Mutational analysis of an antibody Fv against a DUF4242 domain-containing protein

The site on this DUF4242 domain-containing protein from Hyphomonas sp. mixes acidic and basic side chains with small hydrophobic patches and exposed backbone. A binder must cover the nonpolar surface while finding partners for the charges and hydrogen-bonding groups beside it.

Target sequence: MTEQRFTIHQTGSTQELDAIHRALADEPAITAIVEESGRHYSVPDGDDLPEWTALRVYCQTDGDVAAFMDALRHRLAERLGWQVVNEVTFASF

Starting Fv: VH: EVQLVESGGGLVQPGGSLRLSCAASGLTLSDDNMRWVRQAPGKGLEWVSLIYGESLIYYADSVKGRFIISRHNSKNILYLQMNSLRAEDTAVYFCARLNRRNALDVWGQGTAVTVSA VL: DIQLTQSPSFLSASVGDRVTITCRASQGVFDLLAWYQQKPGRAPKLLIYAASSLQSGVPSRFSGSGSGTVFTLTISSLQPEDFATYYCQQNFTRSSTFGQGTKLEIK

All structures and binding effects here are computed predictions, and experiments might show something different. Numbering is sequential along each chain. Binder residues carry the prefix VH or VL, and unprefixed residues belong to the target.

In the starting model, VH R100 pairs with target D18 and E35, while CDR-H2 meets H21, A25 and D26 on a helix. VL F30, VL L32 and VL F92 gather around target Y58, and VL R94 reaches the backbone near P28. Each round is compared with the baseline, the best design up to that point.

1. VH N102->L and VL D31->L are made together, and predicted affinity falls sharply. In the baseline, the asparagine rests against target V34 and the aspartate grazes R56 and Y58. The variant cannot be placed reliably on the target, so its contacts offer no explanation, and neither leucine can be blamed alone.

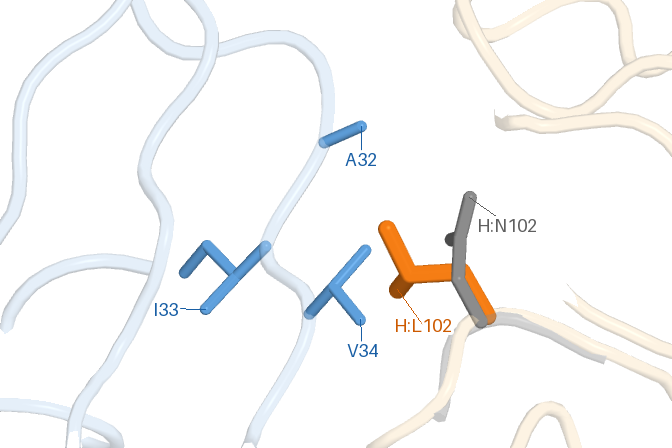
VH N102->L is overlaid on the baseline pose near target A32, I33 and V34, with the old side chain gray, the new one orange and target residues blue. Dashes in these pictures mark polar contacts in a single prediction; the text goes by what most predictions agree on, which may be fewer bonds.

2. With VL R94->K, predicted affinity is essentially unchanged, and the baseline stands. The CDR-L3 arginine donates hydrogen bonds to the backbone of target E27 and I30, whereas lysine bonds to that of P28 and I30. Either long, positively charged donor appears able to satisfy this stretch of backbone.

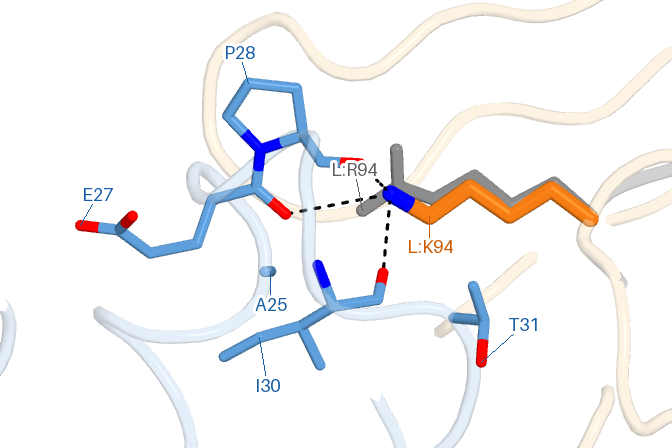
VL R94->K is shown with target A25, E27, P28, I30 and T31.

3. VH E54->T leaves predicted affinity about level and is not kept. Glutamate only brushes target D26, while threonine packs against it and hydrogen-bonds to it through both side chain and backbone. VH L56 also gains contact with D26. These additions may be offset elsewhere, since VH Y52 loses its hydrogen bond to H21 and VL R94 no longer lies against P28.

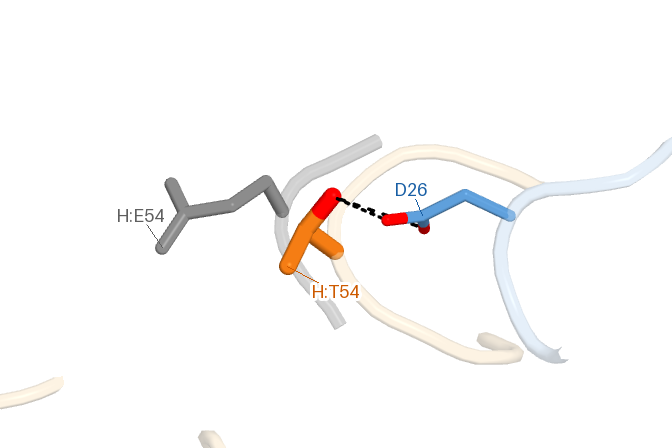
VH E54->T is shown beside target D26.

4. When VH Y52->F is combined with VL R94->L, predicted affinity falls steeply. The tyrosine hydrogen-bonds to target H21 and covers A25, and the arginine binds the backbone of E27 and I30. Neither new side chain can donate a hydrogen bond, and no dependable binding geometry emerges. Lost polar contacts are a plausible cause, although the share of each mutation is unknown.

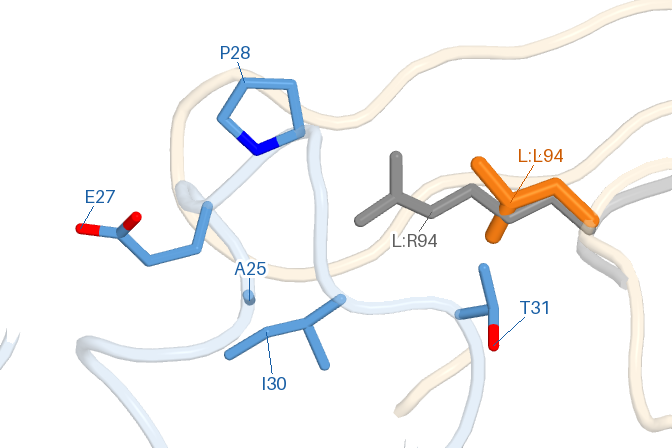
VL R94->L is shown with target A25, E27, P28, I30 and T31.

5. With VL F30->D, predicted affinity rises, and the variant becomes the baseline. The CDR-L1 phenylalanine lies against target E3, R5 and Y58. Aspartate forms a salt bridge with R5 and a hydrogen bond with Y58 while still packing against that tyrosine, which suggests that a carboxylate uses this polar patch better than an aromatic ring does. Elsewhere, VH S55 gains a backbone hydrogen bond to D26 and VL L32 reaches V34, while VL F92 loses its backbone hydrogen bond to T31.

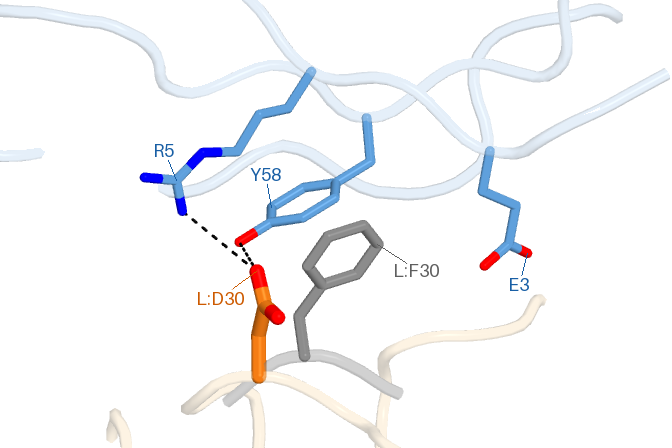
VL F30->D is shown with target E3, R5 and Y58.

6. VH D31->A is paired with VL D31->E, and predicted affinity falls. In the current baseline, VH D31 only skims target R22, but VL D31 forms a salt bridge with R56. Neither replacement holds a steady contact. The lost salt bridge is the likelier cause, as glutamate keeps the charge but its extra methylene may misplace it. The pair does not isolate that effect.

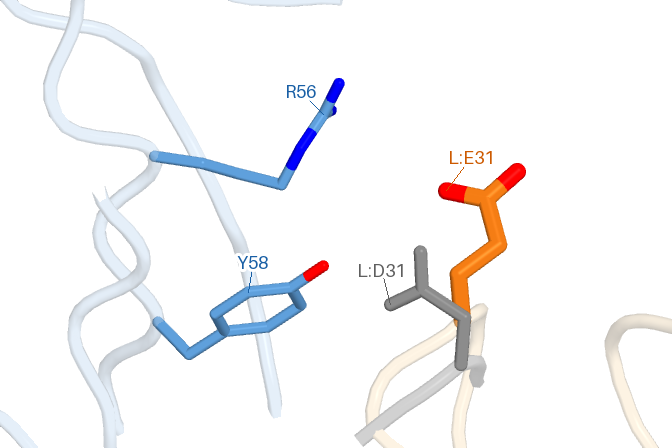
VL D31->E is shown near target R56 and Y58.

7. VH R100->T together with VL R94->S produces a large fall in predicted affinity. VH R100, in CDR-H3, forms salt bridges with target D18 and E35, lies against H21 and shares a main-chain hydrogen bond with E35, despite the nearby positive charge of R22. VL R94 binds the backbone of P28 and I30. Short, neutral side chains probably lack the reach and charge for these roles, but the variant has no reliable pose in which to check this.

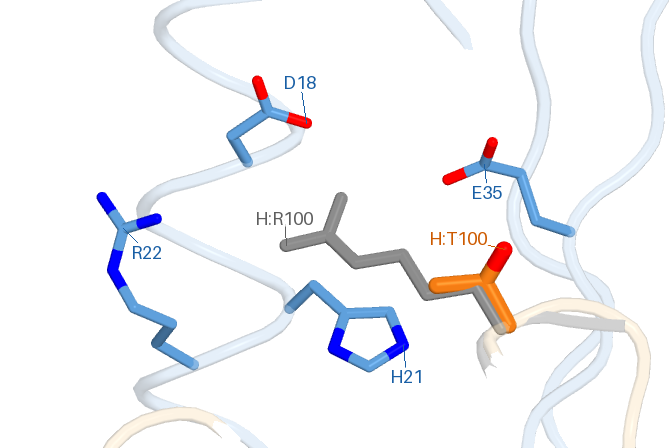
VH R100->T is overlaid on the baseline pose among target D18, H21, R22 and E35.

8. Under VH R100->K and VH R101->T, predicted affinity falls. Lysine retains the salt bridge to target D18, the packing against H21 and E35 and the main-chain hydrogen bond, but loses the salt bridge to E35. VH position 101 makes only glancing contact before and after. The broad guanidinium of VH R100 may span the acidic residues better than an amine can, although the neighbouring mutation could also contribute.

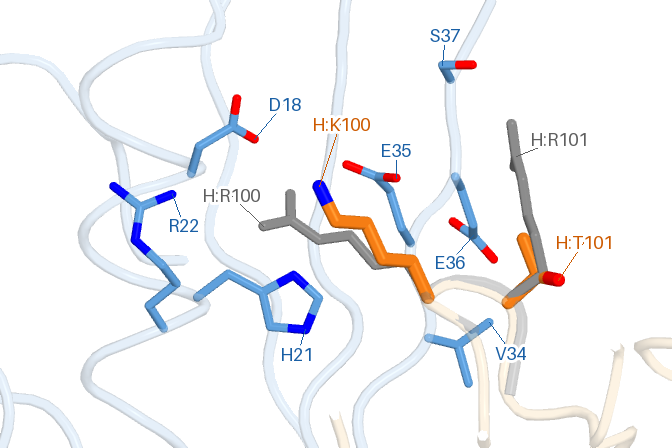
VH R100->K and VH R101->T are shown with target D18, H21, R22 and V34 through S37.

9. VH N102->M makes no appreciable difference to predicted affinity, so asparagine stays. Methionine extends the contact from target V34 alone to A32, I33 and V34. This strand evidently accommodates a flexible hydrophobic side chain, but the wider contact brings no computed benefit.

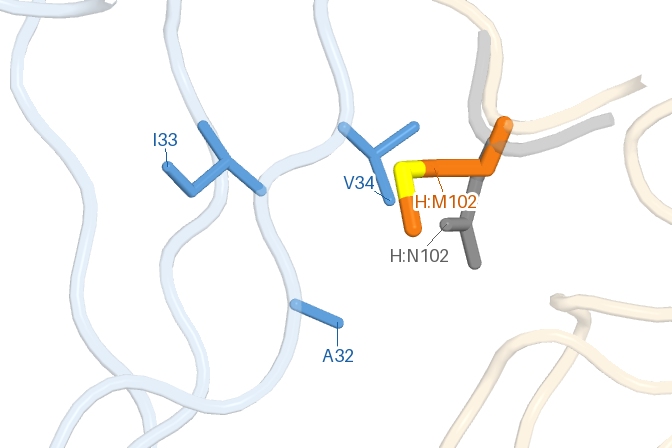
VH N102->M is shown against target A32, I33 and V34.

10. VL D30->A and VL R94->A are introduced together, and predicted affinity falls far below the baseline. The mutations remove the carboxylate that engages target R5 and Y58 and the guanidinium that binds the backbone of P28 and I30. A methyl group can replace neither function, which may explain why the modelled complex has no well-defined arrangement.

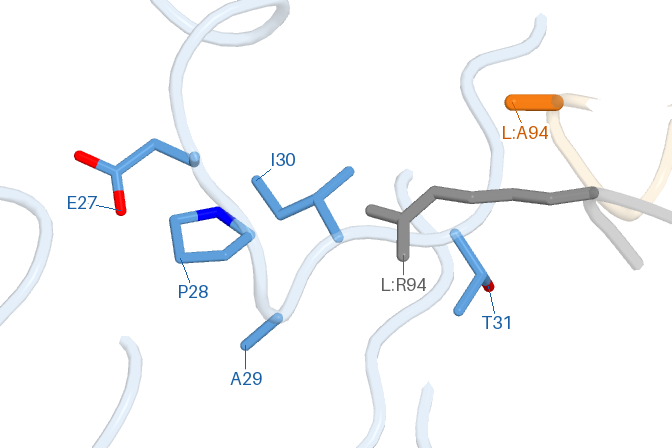
VL R94->A is shown beside target E27 through T31.

11. After VH Y52->N, predicted affinity rises, and the mutation is carried forward. Tyrosine hydrogen-bonds to target H21 and packs against H21 and A25, whereas asparagine keeps only the A25 contact. VH S55 also loses its side-chain hydrogen bond to D26. The contacts do not explain the gain, but they indicate that the bond from VH Y52 to H21 is dispensable.

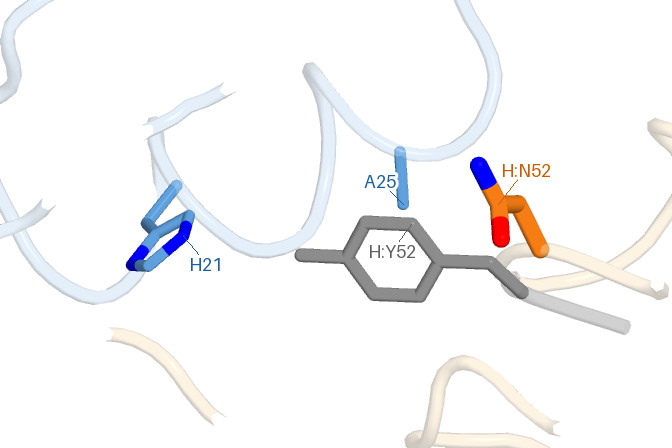
VH Y52->N is shown with target H21 and A25.

12. With VH N33->M and VH L56->M, predicted affinity holds roughly steady, and neither is adopted. At VH position 33, a marginal contact with target A25 becomes proper packing, and VH M56 covers D26 as well as P28. VH S55 meanwhile loses its backbone hydrogen bond to D26, possibly cancelling the added packing.

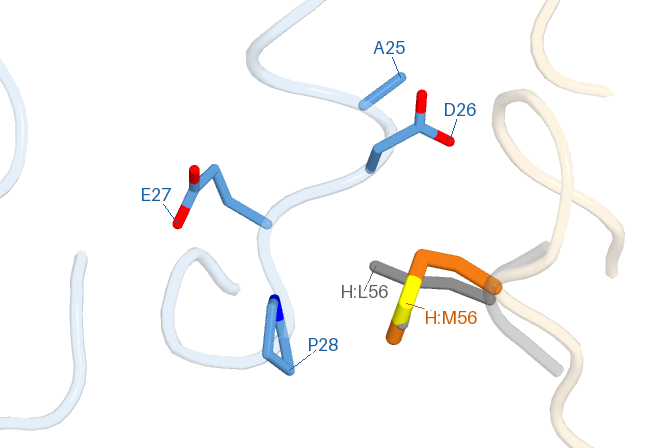
VH L56->M is shown with target A25, D26, E27 and P28.

13. Combining VH S55->K with VH N102->R makes predicted affinity fall sharply. The serine forms a backbone hydrogen bond to target D26, but lysine scarcely meets that residue despite its opposite charge. Arginine keeps the V34 contact and adds packing against A32 and a hydrogen bond to the T31 backbone. The loss could reflect the weakened D26 contact, the cost of placing a charge against a nonpolar patch, or both.

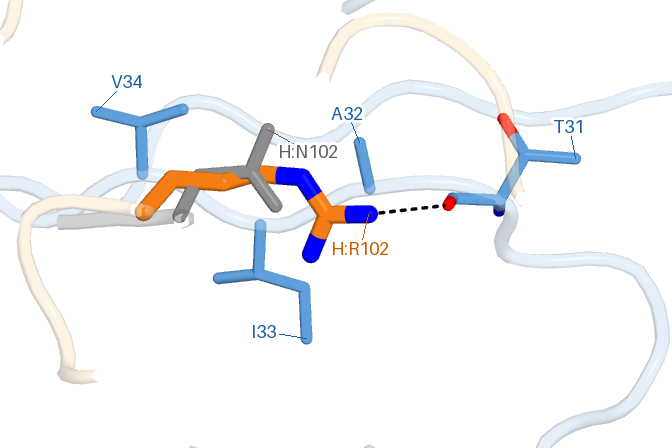
VH N102->R is shown along target T31, A32, I33 and V34.

14. VL L32->I brings a fall in predicted affinity. Both isomers pack against target V34 and Y58, but VH N102 loses its own contact with V34 in the variant. Branching closer to the backbone may disturb the fit where VH and VL meet over this valine.

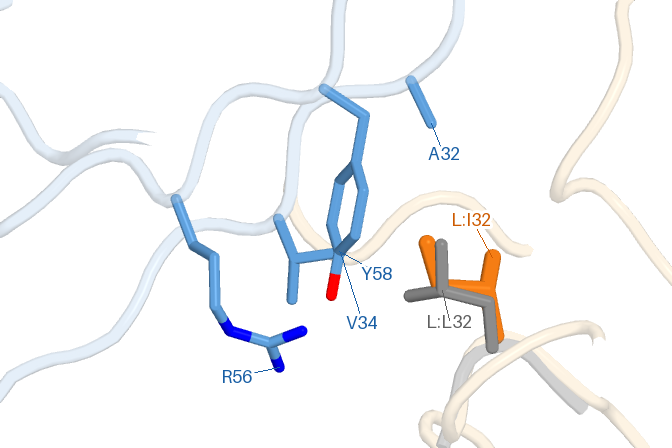
VL L32->I is shown with target A32, V34, R56 and Y58.

15. With VH G53->D, predicted affinity falls by a wide margin. Glycine sits at the edge of contact with target A25 and D26. Aspartate presses against D26 and brings negative charges close together. Repulsion is the likely cause, perhaps compounded by the loss of glycine's backbone freedom in CDR-H2.

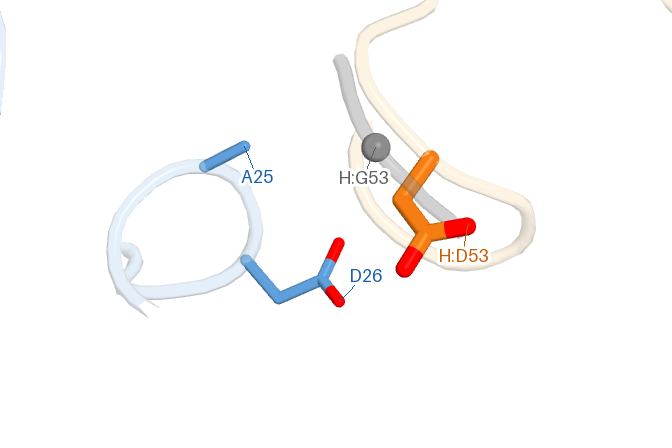
VH G53->D is shown beside target A25 and D26.

16. VH L56->V is paired with VL F92->L, and predicted affinity rises, so both enter the baseline. Valine adds target D26 to the existing P28 contact. VL L92 keeps the packing against E3 and Y58, reaches M1 and restores the backbone hydrogen bond to T31. VL D30 also gains contact with M1, and VL R94 exchanges its bond to the I30 backbone for one to Q60. The smaller side chains may allow closer seating, although neither can be credited separately.

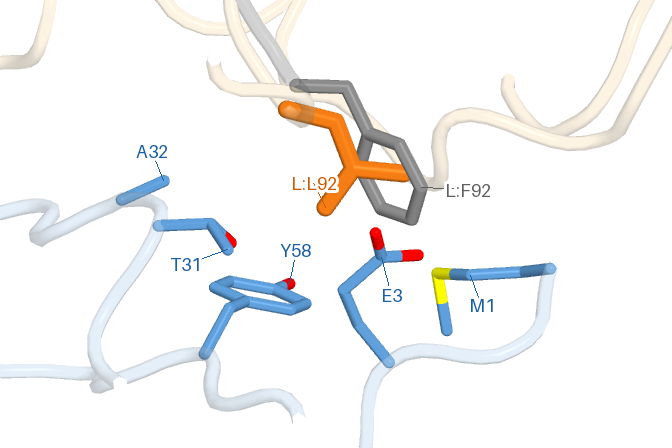
VL F92->L is shown with target M1, E3, T31, A32 and Y58.

17. VH D31->N leaves predicted affinity much as it is, and the baseline is retained. The CDR-H1 aspartate only grazes target R22, and asparagine makes no persistent contact. The charge at this peripheral position seems to matter little.

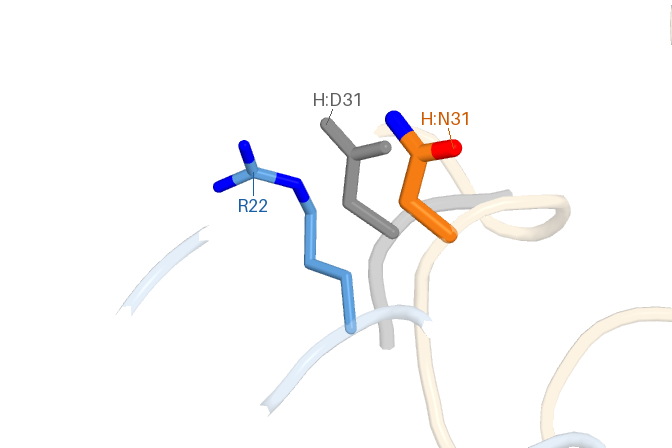
VH D31->N is shown near target R22.

18. With VL N91->T, predicted affinity shows no clear change, and the mutation is not kept. Both residues make only faint contact with target T31 and A32. VH N102 shifts its packing from V34 to A32, apparently an even exchange.

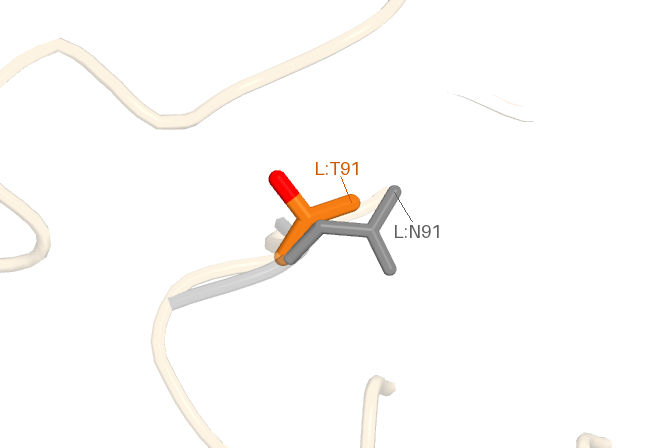
VL N91->T is shown with no target residue close enough to be drawn.

The best design overall comes from round 16 and carries VH Y52->N, VH L56->V, VL F30->D and VL F92->L. Its predicted affinity is far above that of the starting Fv, and its interface is modelled with confidence.

Final Fv: VH: EVQLVESGGGLVQPGGSLRLSCAASGLTLSDDNMRWVRQAPGKGLEWVSLINGESVIYYADSVKGRFIISRHNSKNILYLQMNSLRAEDTAVYFCARLNRRNALDVWGQGTAVTVSA VL: DIQLTQSPSFLSASVGDRVTITCRASQGVDDLLAWYQQKPGRAPKLLIYAASSLQSGVPSRFSGSGSGTVFTLTISSLQPEDFATYYCQQNLTRSSTFGQGTKLEIK

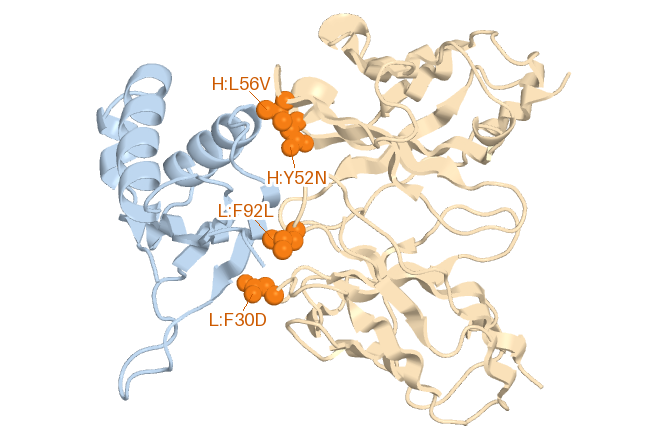
The whole final complex is shown with the target pale blue, the binder pale orange and the side chains that differ from the start as orange spheres.

The predictions favor a binder that answers the target's charges with side chains of suitable shape and length. Arginine at VH 100 spans D18 and E35, aspartate at VL 30 engages R5 and Y58, and aspartate at VL 31 pairs with R56 despite lying near E36. VL 94 suits a long, positive donor for the backbone around P28, with arginine and lysine comparable in the starting design. Every variant with a neutral residue there fares far worse, though each carries another mutation. The evidence for VH 100 and VL 31 likewise comes from paired mutations.

Around these polar anchors, the predictions favor compact side chains. Leucine is preferred to isoleucine at VL 32, over V34 and Y58, and asparagine to tyrosine at VH 52, over A25. Leucine at VL 92, against M1, E3 and Y58, is favored jointly with valine at VH 56, against D26 and P28. Glycine at VH 53 suits a loop whose backbone hydrogen-bonds to D26. The predictions argue against an acidic residue at VH 53, against adding positive charges at VH 55 and VH 102 together, and against stripping the polar anchors. Enlarging a side chain simply to touch more of this target brings no predicted gain in the cases examined.